# Side-chain swaps in a minibinder against a DUF1697 protein

The target is a DUF1697 domain-containing protein from Actinomycetota.

Target sequence: MNRYAAWLRGIMPSNPNMRNEKLRAVFEGLGFEGVGSVLASGNIVFGSAETDTAAMESRIQEALRSELGIGGGTIIRSRGELQALVDSDPFPGLTHGRGTYLTTTFIKSRPDTLPPEVPASLDAAVRIVGYDRTAAALLAVIDNSVAGTPNHMAWMETVYGKEITTRTWLTVQKVLAKL

Starting binder: SMLEKLLKELKKEAKKYGIPFHVALVFFFDEKDELLKAYDKDPEEGKRETRLFVKDYYDEHVKN

In silico complex, binder last:
Amino acid sequence: MNRYAAWLRGIMPSNPNMRNEKLRAVFEGLGFEGVGSVLASGNIVFGSAETDTAAMESRIQEALRSELGIGGGTIIRSRGELQALVDSDPFPGLTHGRGTYLTTTFIKSRPDTLPPEVPASLDAAVRIVGYDRTAAALLAVIDNSVAGTPNHMAWMETVYGKEITTRTWLTVQKVLAKL
Amino acid sequence: SMLEKLLKELKKEAKKYGIPFHVALVFFFDEKDELLKAYDKDPEEGKRETRLFVKDYYDEHVKN
């Protein structure tokens, strides 16, 4: 039995069809085991003997659309992929907090490499510090002391479309703890 | 544009919770399409849901 996290895009807790109870019920109805949720932003943990994560993403996304009217994307990462990401210590010497946000953006298409970095004049507040190929995750540091309007997410959507989703490093760790 | 009006609401609400606008904006992108859809149907609902996004963000990432 393998453990997985589903990172759901476009979840609005104020929408009654997007509450954790409803989301979990969809996963349970698909036959996934040990279904749980972490926080309210669409982070579902579950078990399956299946290994084809793209097939599971498609089944989950279609079920969310048909049963709950949810049109956002679904990205799955395994416990092993997330454990390896955390073990790599991608933010050495940094602590997530009010002055410095540590973020993880999962990319559904799982590119081998990232395109060139976002120009500094566009995203002075944001530093891309790495890309984890195993989890297909972009790792960024947001400096909350720098003025500006970072556009790196707009650039990411230009490159990858809407098949990305972003979480704090704290959320990634909380999700792994439930896997 | 609808996006500009929602970003104005996001900035105003983020300030109330002490969340830097550029942080709120990064996480807003996951929800952007759903918030724009709500706004297109009813601008007051879109604004209210944007304020709820900020509150939910605060509860999830700042308070906890």
């Amino acid at each position: 039995m393998n453990r997985y996290a589903a990172w759901l895009r476009g979840i609005m807790p104020s929408n009654p069809n997007m509450r954790n109870e409803k989301l979990r019920a969809v996963f349970e109805g698909l036959g996934f085991e040990g279904v749980g949720s972490v926080l309210a932003s669409g982070n579902i943990v579950f078990g399956s003997a299946e290994t084809d994560t793209a097939a599971m993403e498609s089944r989950i996304q279609e079920a969310l659309r048909s049963e709950l009217g949810i049109g956002g994307g679904t990205i799955i990462r395994s416990r092993g992929e997330l454990q390896a990401l955390v073990d790599s210590d991608p933010f050495p010497g940094l602590t997530h907090g009010r002055g410095t946000y540590l973020t993880t953006t999962f990319i559904k298409s799982r590119p081998d490499t990232l395109p060139p970095e976002v120009p500094a004049s566009l995203d002075a507040a944001v530093r891309i510090v790495g890309y984890d190929r195993t989890a297909a995750a972009l790792l960024a540091v947001i400096d909350n002391s720098v003025a500006g309007t970072p556009n790196h997410m707009a650039w990411m959507e230009t490159v990858y479309g809407k098949e990305i989703t972003t979480r704090t490093w704290l959320t990634v760790q909380k999700v792994l703890a439930k896997l | 544009s609808m996006l500009e009006k929602l970003l104005k609401e996001l900035k105003k609400e983020a300030k109330k919770y002490g969340i830097p606008f550029h942080v709120a904006l990064v996480f807003f992108f996951d929800e952007k399409d759903e918030l724009l859809k709500a706004y297109d149907k009813d601008p007051e609902e879109g604004k209210r849901e944007t304020r709820l996004f900020v509150k939910d963000y605060y509860d999830e990432h700042v308070k906890n």

All structures and binding changes here are a computer model's predictions for each variant, not measurements.

## Trial 1

Binder Tyr57, in helix 3, rests against target Tyr101. What does Tyr57Phe do to the starting design?

Prediction: Computed binding goes up, and the swap is kept. Phe57 holds the same contact, suggesting that this spot needs the ring and is better off without the hydroxyl.

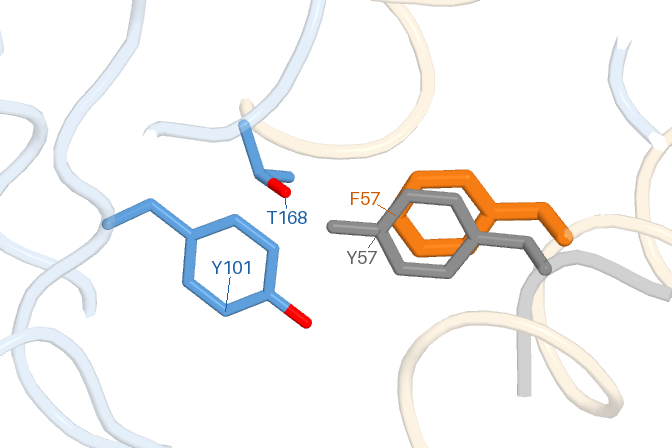
Tyr57Phe beside target Tyr101 and Thr168, with the old side chain gray, the new one orange and target residues blue. Dashes in these pictures mark polar contacts in a single prediction; a bond that most other predictions lack is treated as absent in the text.

## Trial 2

In binder helix 2, Leu25 touches target Pro150, while Phe29 lies against target Met153, Ala154 and Glu157. How does Leu25Val + Phe29Tyr compare with the best design so far?

Prediction: The pair is predicted to be helpful and carries forward. Both positions keep their partners, and binder Phe21, Val23 and Val26 gain contacts. The helix may settle more snugly, though neither swap can be credited alone.

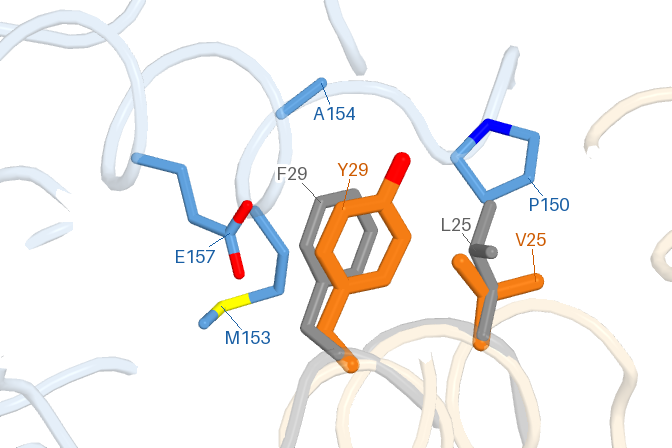
Leu25Val + Phe29Tyr with target Pro150, Met153, Ala154 and Glu157.

## Trial 3

Binder Lys32 forms a salt bridge with target Glu157, and binder Asp33 pairs with target Arg9 and Lys162. What follows from Lys32Tyr + Asp33Asn?

Prediction: Computed binding goes down sharply, so both swaps are dropped. Tyr32 hydrogen-bonds to target Glu157 and Asn33 touches target Lys162, but these neutral contacts probably cannot replace the salt bridges.

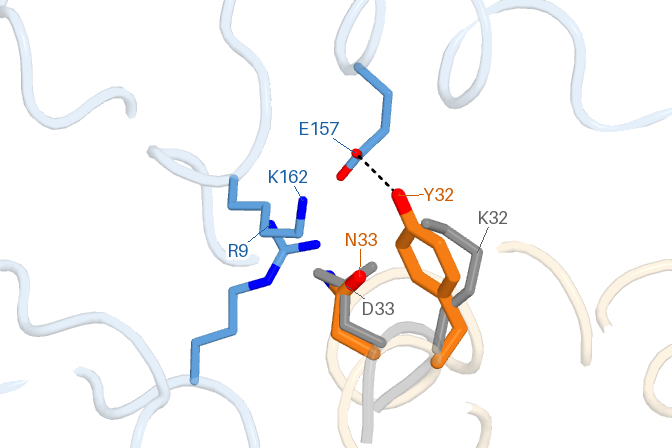
Lys32Tyr + Asp33Asn with target Arg9, Glu157 and Lys162.

## Trial 4

Binder Phe21 contacts target Pro150, and binder Lys32 sits near target Lys162 as well as Glu157. What about Phe21Leu + Lys32Tyr?

Prediction: Predicted binding is greatly reduced, and neither swap stays. Leu21 finds no lasting partner, while Tyr32 hydrogen-bonds to both charged target residues. Sharing Lys32Tyr with trial 3 casts suspicion on the lost positive charge, although neither trial isolates it.

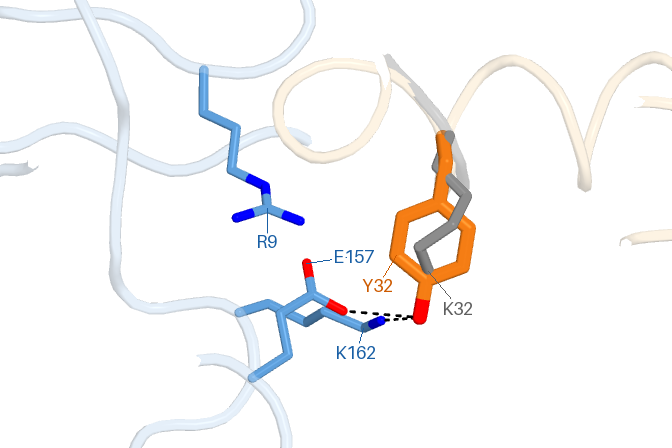
Lys32Tyr with target Arg9, Glu157 and Lys162.

## Trial 5

Binder Val25 meets target Pro150, while binder Asp56 touches target Pro13 and hydrogen-bonds to target Ser14. How does Val25Gln + Asp56Glu fare?

Prediction: The pair is predicted to be very harmful and is discarded. Gln25 only grazes the target, and Glu56 keeps the proline contact but loses the serine bonds. Either loss could contribute.

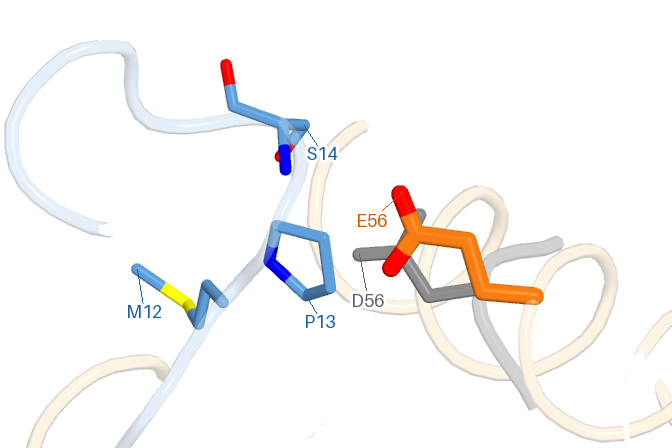
Asp56Glu with target Met12, Pro13 and Ser14.

## Trial 6

Binder Val26 sits against target Ile142, His152 and Met153. Binder Glu31 touches target Gly10 and Met12 and bonds to the target backbone at Ile11. What does Val26Thr + Glu31Val do?

Prediction: Predicted binding is improved, and both swaps join the best design so far. Thr26 hydrogen-bonds to target His152 and contacts target Ile142 and Thr166. Val31 keeps the packing without the backbone bond. The gain may come from threonine's hydroxyl, a nonpolar neighbor for target Met12, or both.

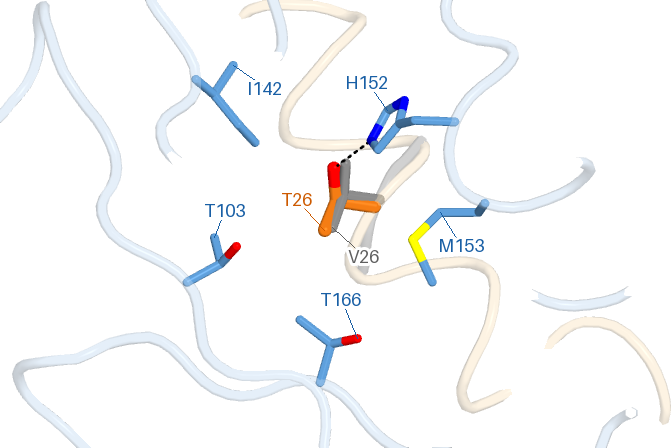
Val26Thr among target Thr103, Ile142, His152, Met153 and Thr166.

## Trial 7

Binder Leu35 just brushes target Met12. What happens with Leu35Arg?

Prediction: Computed binding stays about level, so leucine remains. Arg35 makes fuller contact with that methionine, but the extra packing seems to count for little.

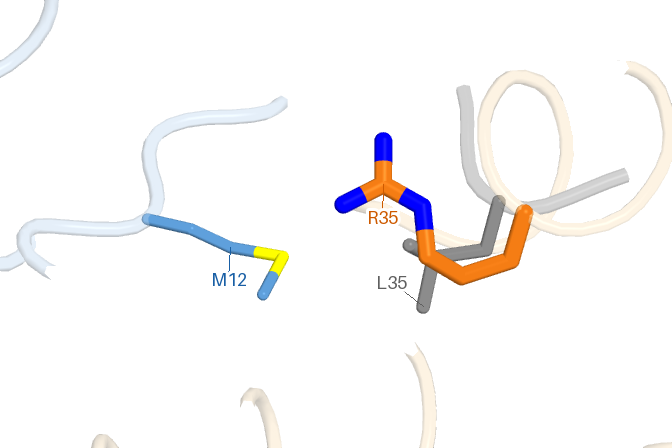
Leu35Arg beside target Met12.

## Trial 8

Binder Glu34 skims target Gly10, Gly71 and Gly72, and binder Asp56 bonds to target Ser14. What is the effect of Glu34Leu + Asp56Phe?

Prediction: The pair is predicted to be harmless but is not adopted. Leu34 reaches target Met12 and Met18, and Phe56 lies against target Pro13, Ala40 and Ser41. New packing may offset the lost hydrogen bonds, which appear replaceable.

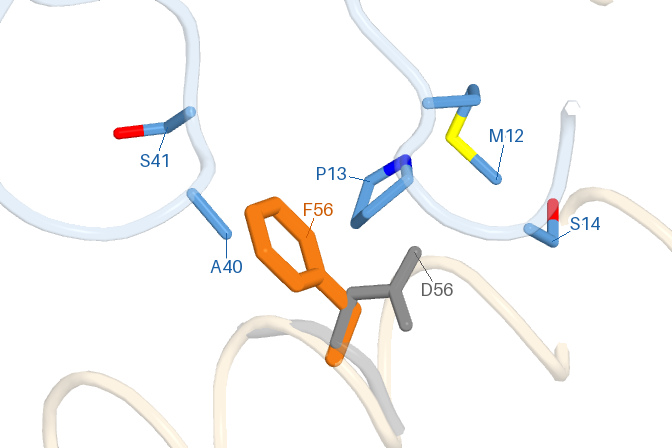
Asp56Phe with target Met12, Pro13, Ser14, Ala40 and Ser41.

## Trial 9

Binder Asp30 hydrogen-bonds to target Gly10, Thr165 and Thr166 and forms a salt bridge with target Arg167. Binder His61 lightly touches the target around Thr168. What comes of Asp30Trp + His61Thr?

Prediction: Computed binding goes down, and the pair is set aside. Trp30 leans on target Ser41 and Arg167, but of the polar links only the backbone bond to target Gly10 survives. Thr61 remains marginal. A bulky ring in a polar site is a plausible cause, though it is not tested alone.

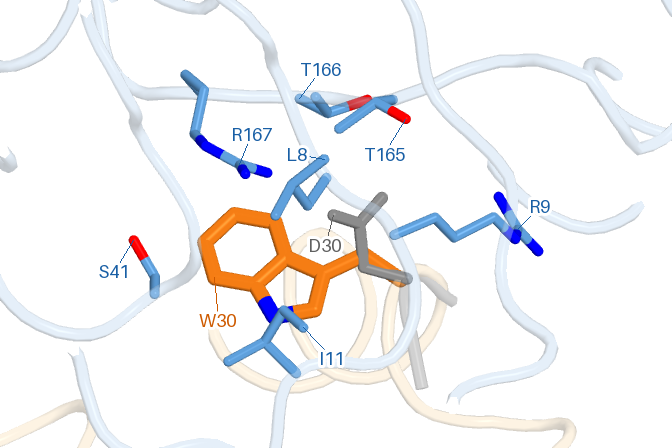
Asp30Trp with target residues including Ser41, Thr165, Thr166 and Arg167.

## Trial 10

With binder Asp30 in that same polar network, what does Asp30Asn do?

Prediction: Predicted binding is essentially unchanged, and aspartate stays. Asn30 keeps the bonds to the target backbone at Gly10 and Thr166, while losing the links to target Thr165 and Arg167. Compact size and hydrogen bonding therefore seem to matter more here than charge.

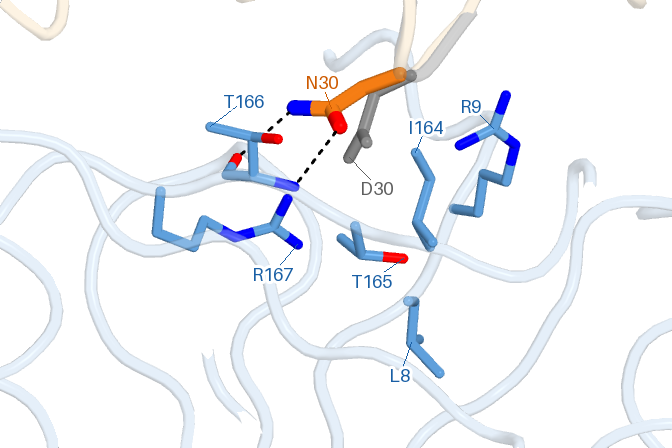
Asp30Asn with target residues including Arg9, Thr165, Thr166 and Arg167.

## Trial 11

Binder Glu60 lies along target Leu39, Ala40 and Ser41, hydrogen-bonding to the latter two, while binder Glu34 hardly reaches the target. How does Glu34Asp + Glu60Gln compare?

Prediction: Computed binding holds roughly steady, and neither swap is kept. Asp34 stays peripheral. Gln60 still bonds to the target backbone at Ala40 and Ser41, so that loop probably does not require a negative partner.

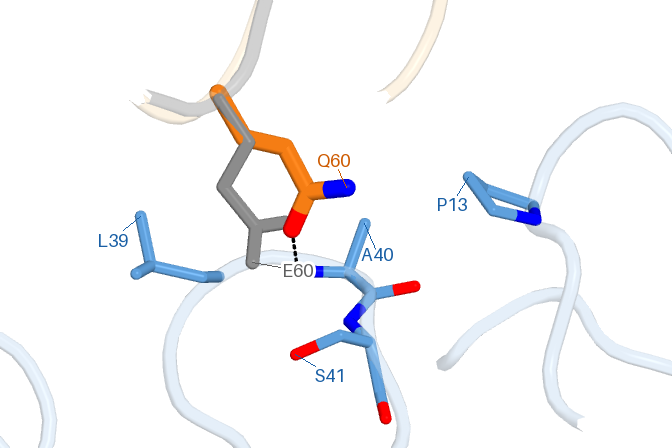
Glu60Gln with target Pro13, Leu39, Ala40 and Ser41.

## Trial 12

Binder Glu60 offers that target loop both packing and hydrogen bonds. What about Glu60Met?

Prediction: The swap is predicted to be harmless, though glutamate is retained. Met60 covers the same target residues without hydrogen bonds, suggesting that a long side chain's packing can suffice.

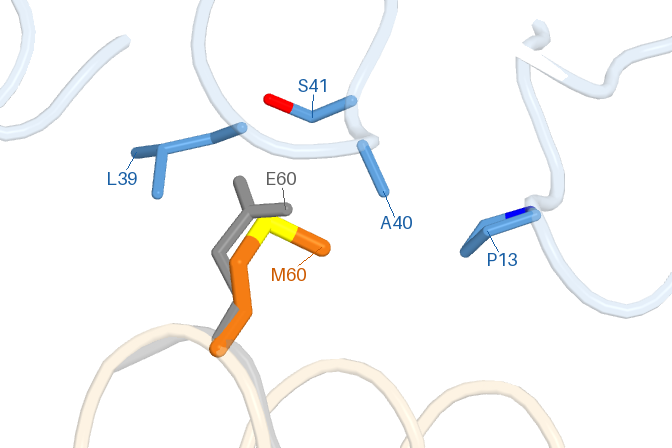
Glu60Met with target Pro13, Leu39, Ala40 and Ser41.

## Trial 13

Binder Glu34 and Glu49 make glancing contact near target Gly10 and Met12, respectively. What does Glu34Arg + Glu49Leu change?

Prediction: Predicted binding is about the same, so the best design so far stands. Arg34 bonds to the backbone of target Gly10 and touches target Met18, while Leu49 stays at the fringe. Binder Asp30 loses its bond to target Thr166, perhaps cancelling any gain.

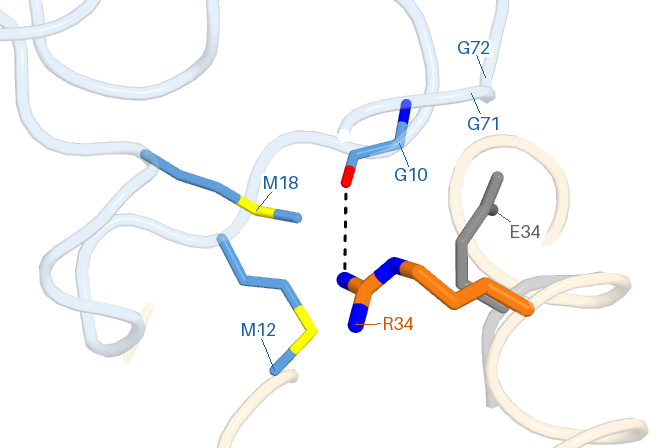
Glu34Arg with target Gly10, Met12, Met18, Gly71 and Gly72.

## Trial 14

Binder Glu49 and Leu52 both graze target Met12, and Leu52 also skims target Ser14. What follows from Glu49Leu + Leu52Asp?

Prediction: Computed binding hardly moves, and the pair is left out. The new contacts are just as faint, which probably explains why relocating the charge matters so little.

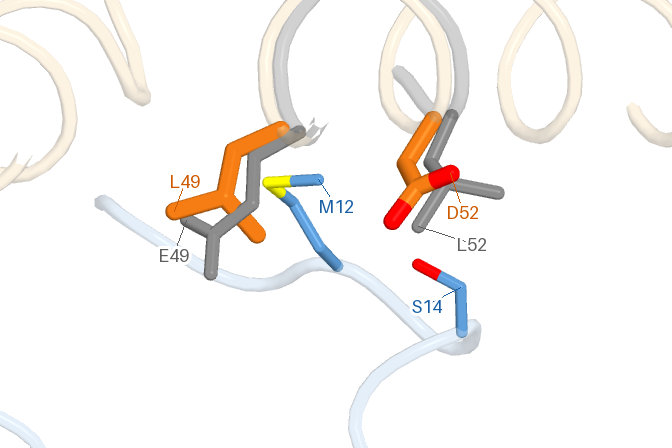
Glu49Leu + Leu52Asp near target Met12 and Ser14.

## Trial 15

Binder His22 hydrogen-bonds to target Asp123 and Val146 and nestles against target Ala125, Ile142 and Gly148. Binder Tyr29 covers target Met153, Ala154 and Glu157. How does His22Ile + Tyr29Leu fare?

Prediction: Predicted binding is reduced, and both swaps are dropped. Ile22 touches target Val126, Ile142 and Pro150 but makes no hydrogen bonds. Leu29 gains a backbone bond to target Arg9 yet loses target Ala154, and binder Thr26 loses its bond to target His152. Lost polar contacts or the missing ring at position 29 could be responsible.

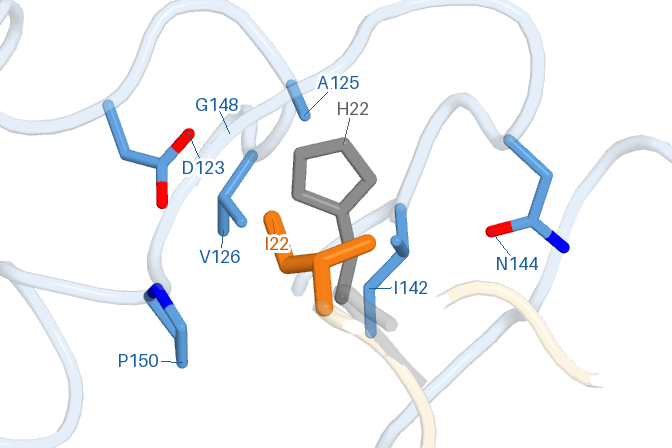
His22Ile with target residues including Asp123, Val126, Ile142 and Pro150.

## Trial 16

Binder Val23 contacts target Tyr101 and Ile142, and binder Val25 rests on target Pro150. What happens with Val23Leu + Val25Trp?

Prediction: The pair is predicted to be harmful and is not kept. Both positions retain their partners, and Trp25 adds a bond to the proline's backbone. However, binder His22 trades its contacts with target Asp123, Ile142 and Gly148 for a bond to target Asn144, suggesting that the added bulk displaces it.

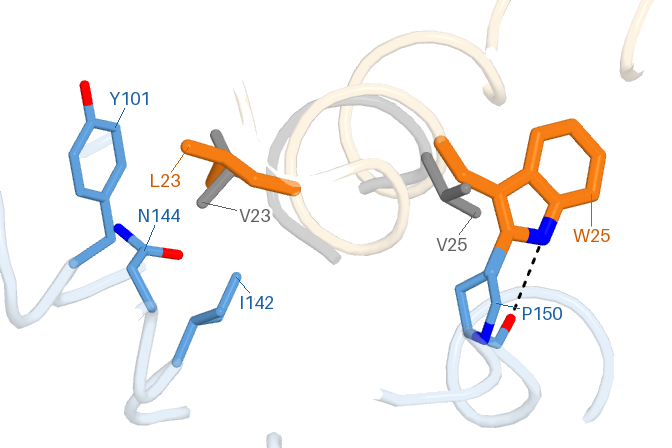
Val23Leu + Val25Trp with target Tyr101, Ile142, Asn144 and Pro150.

## Trial 17

Binder Asp33 forms salt bridges with target Arg9 and Lys162. What does Asp33Glu do?

Prediction: Predicted binding is practically unchanged, and aspartate remains. Glu33 loses target Arg9 and approaches the like charge of target Glu157, but its surviving bridge to target Lys162 may be enough.

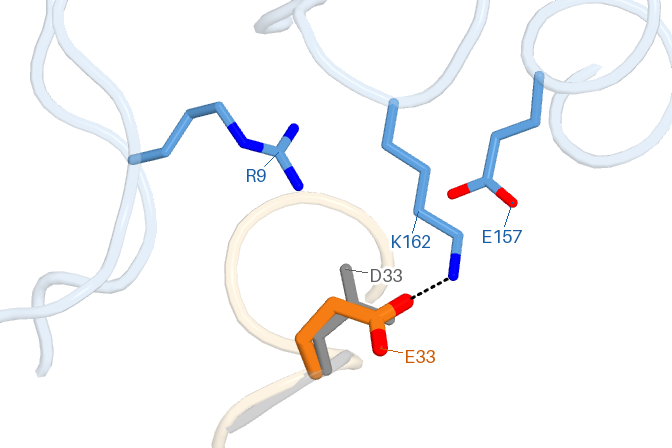
Asp33Glu with target Arg9, Glu157 and Lys162.

## The best design overall

The design from trial 6 carries Leu25Val + Val26Thr + Phe29Tyr + Glu31Val + Tyr57Phe. Its predicted binding is far better than the starting binder's, and its interface is modelled with confidence.

Final binder: SMLEKLLKELKKEAKKYGIPFHVAVTFFYDVKDELLKAYDKDPEEGKRETRLFVKDFYDEHVKN

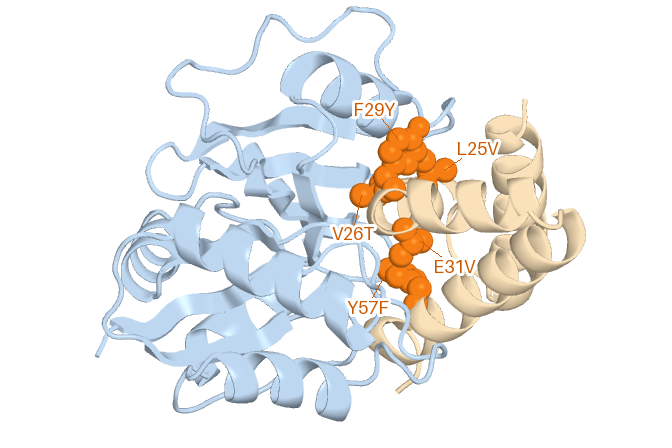
The final complex, with the target pale blue, the binder pale orange and side chains that differ from the start as orange spheres.

## What this target wants from a binder

The predictions favor an interface carried mainly by binder helix 2, with compact side chains at Val23, Val25 and Thr26, nonpolar Val31, and rings at Phe21 and Tyr29. These preferences all rest on paired swaps. Binder Phe27, never varied, lies against target Tyr101, Thr103 and Thr166 through Thr168. On helix 3, a single swap supports phenylalanine over tyrosine at position 57.

For polar contacts, the predictions favor keeping binder His22 bonded to target Asp123, a small hydrogen-bonding residue at 30, lysine at 32 facing target Glu157, and an acid at 33 facing target Lys162. Binder position 60 accepts glutamate, glutamine or methionine, while 34, 35, 49 and 52 tolerate change without evident gain.

Computed binding goes down in pairs that add bulk at binder positions 23 and 25 or at 30, replace the rings at 22 and 29, remove the charge at 32, or combine Gln25 with Glu56. The last two patterns come with the largest predicted losses and are the first to avoid.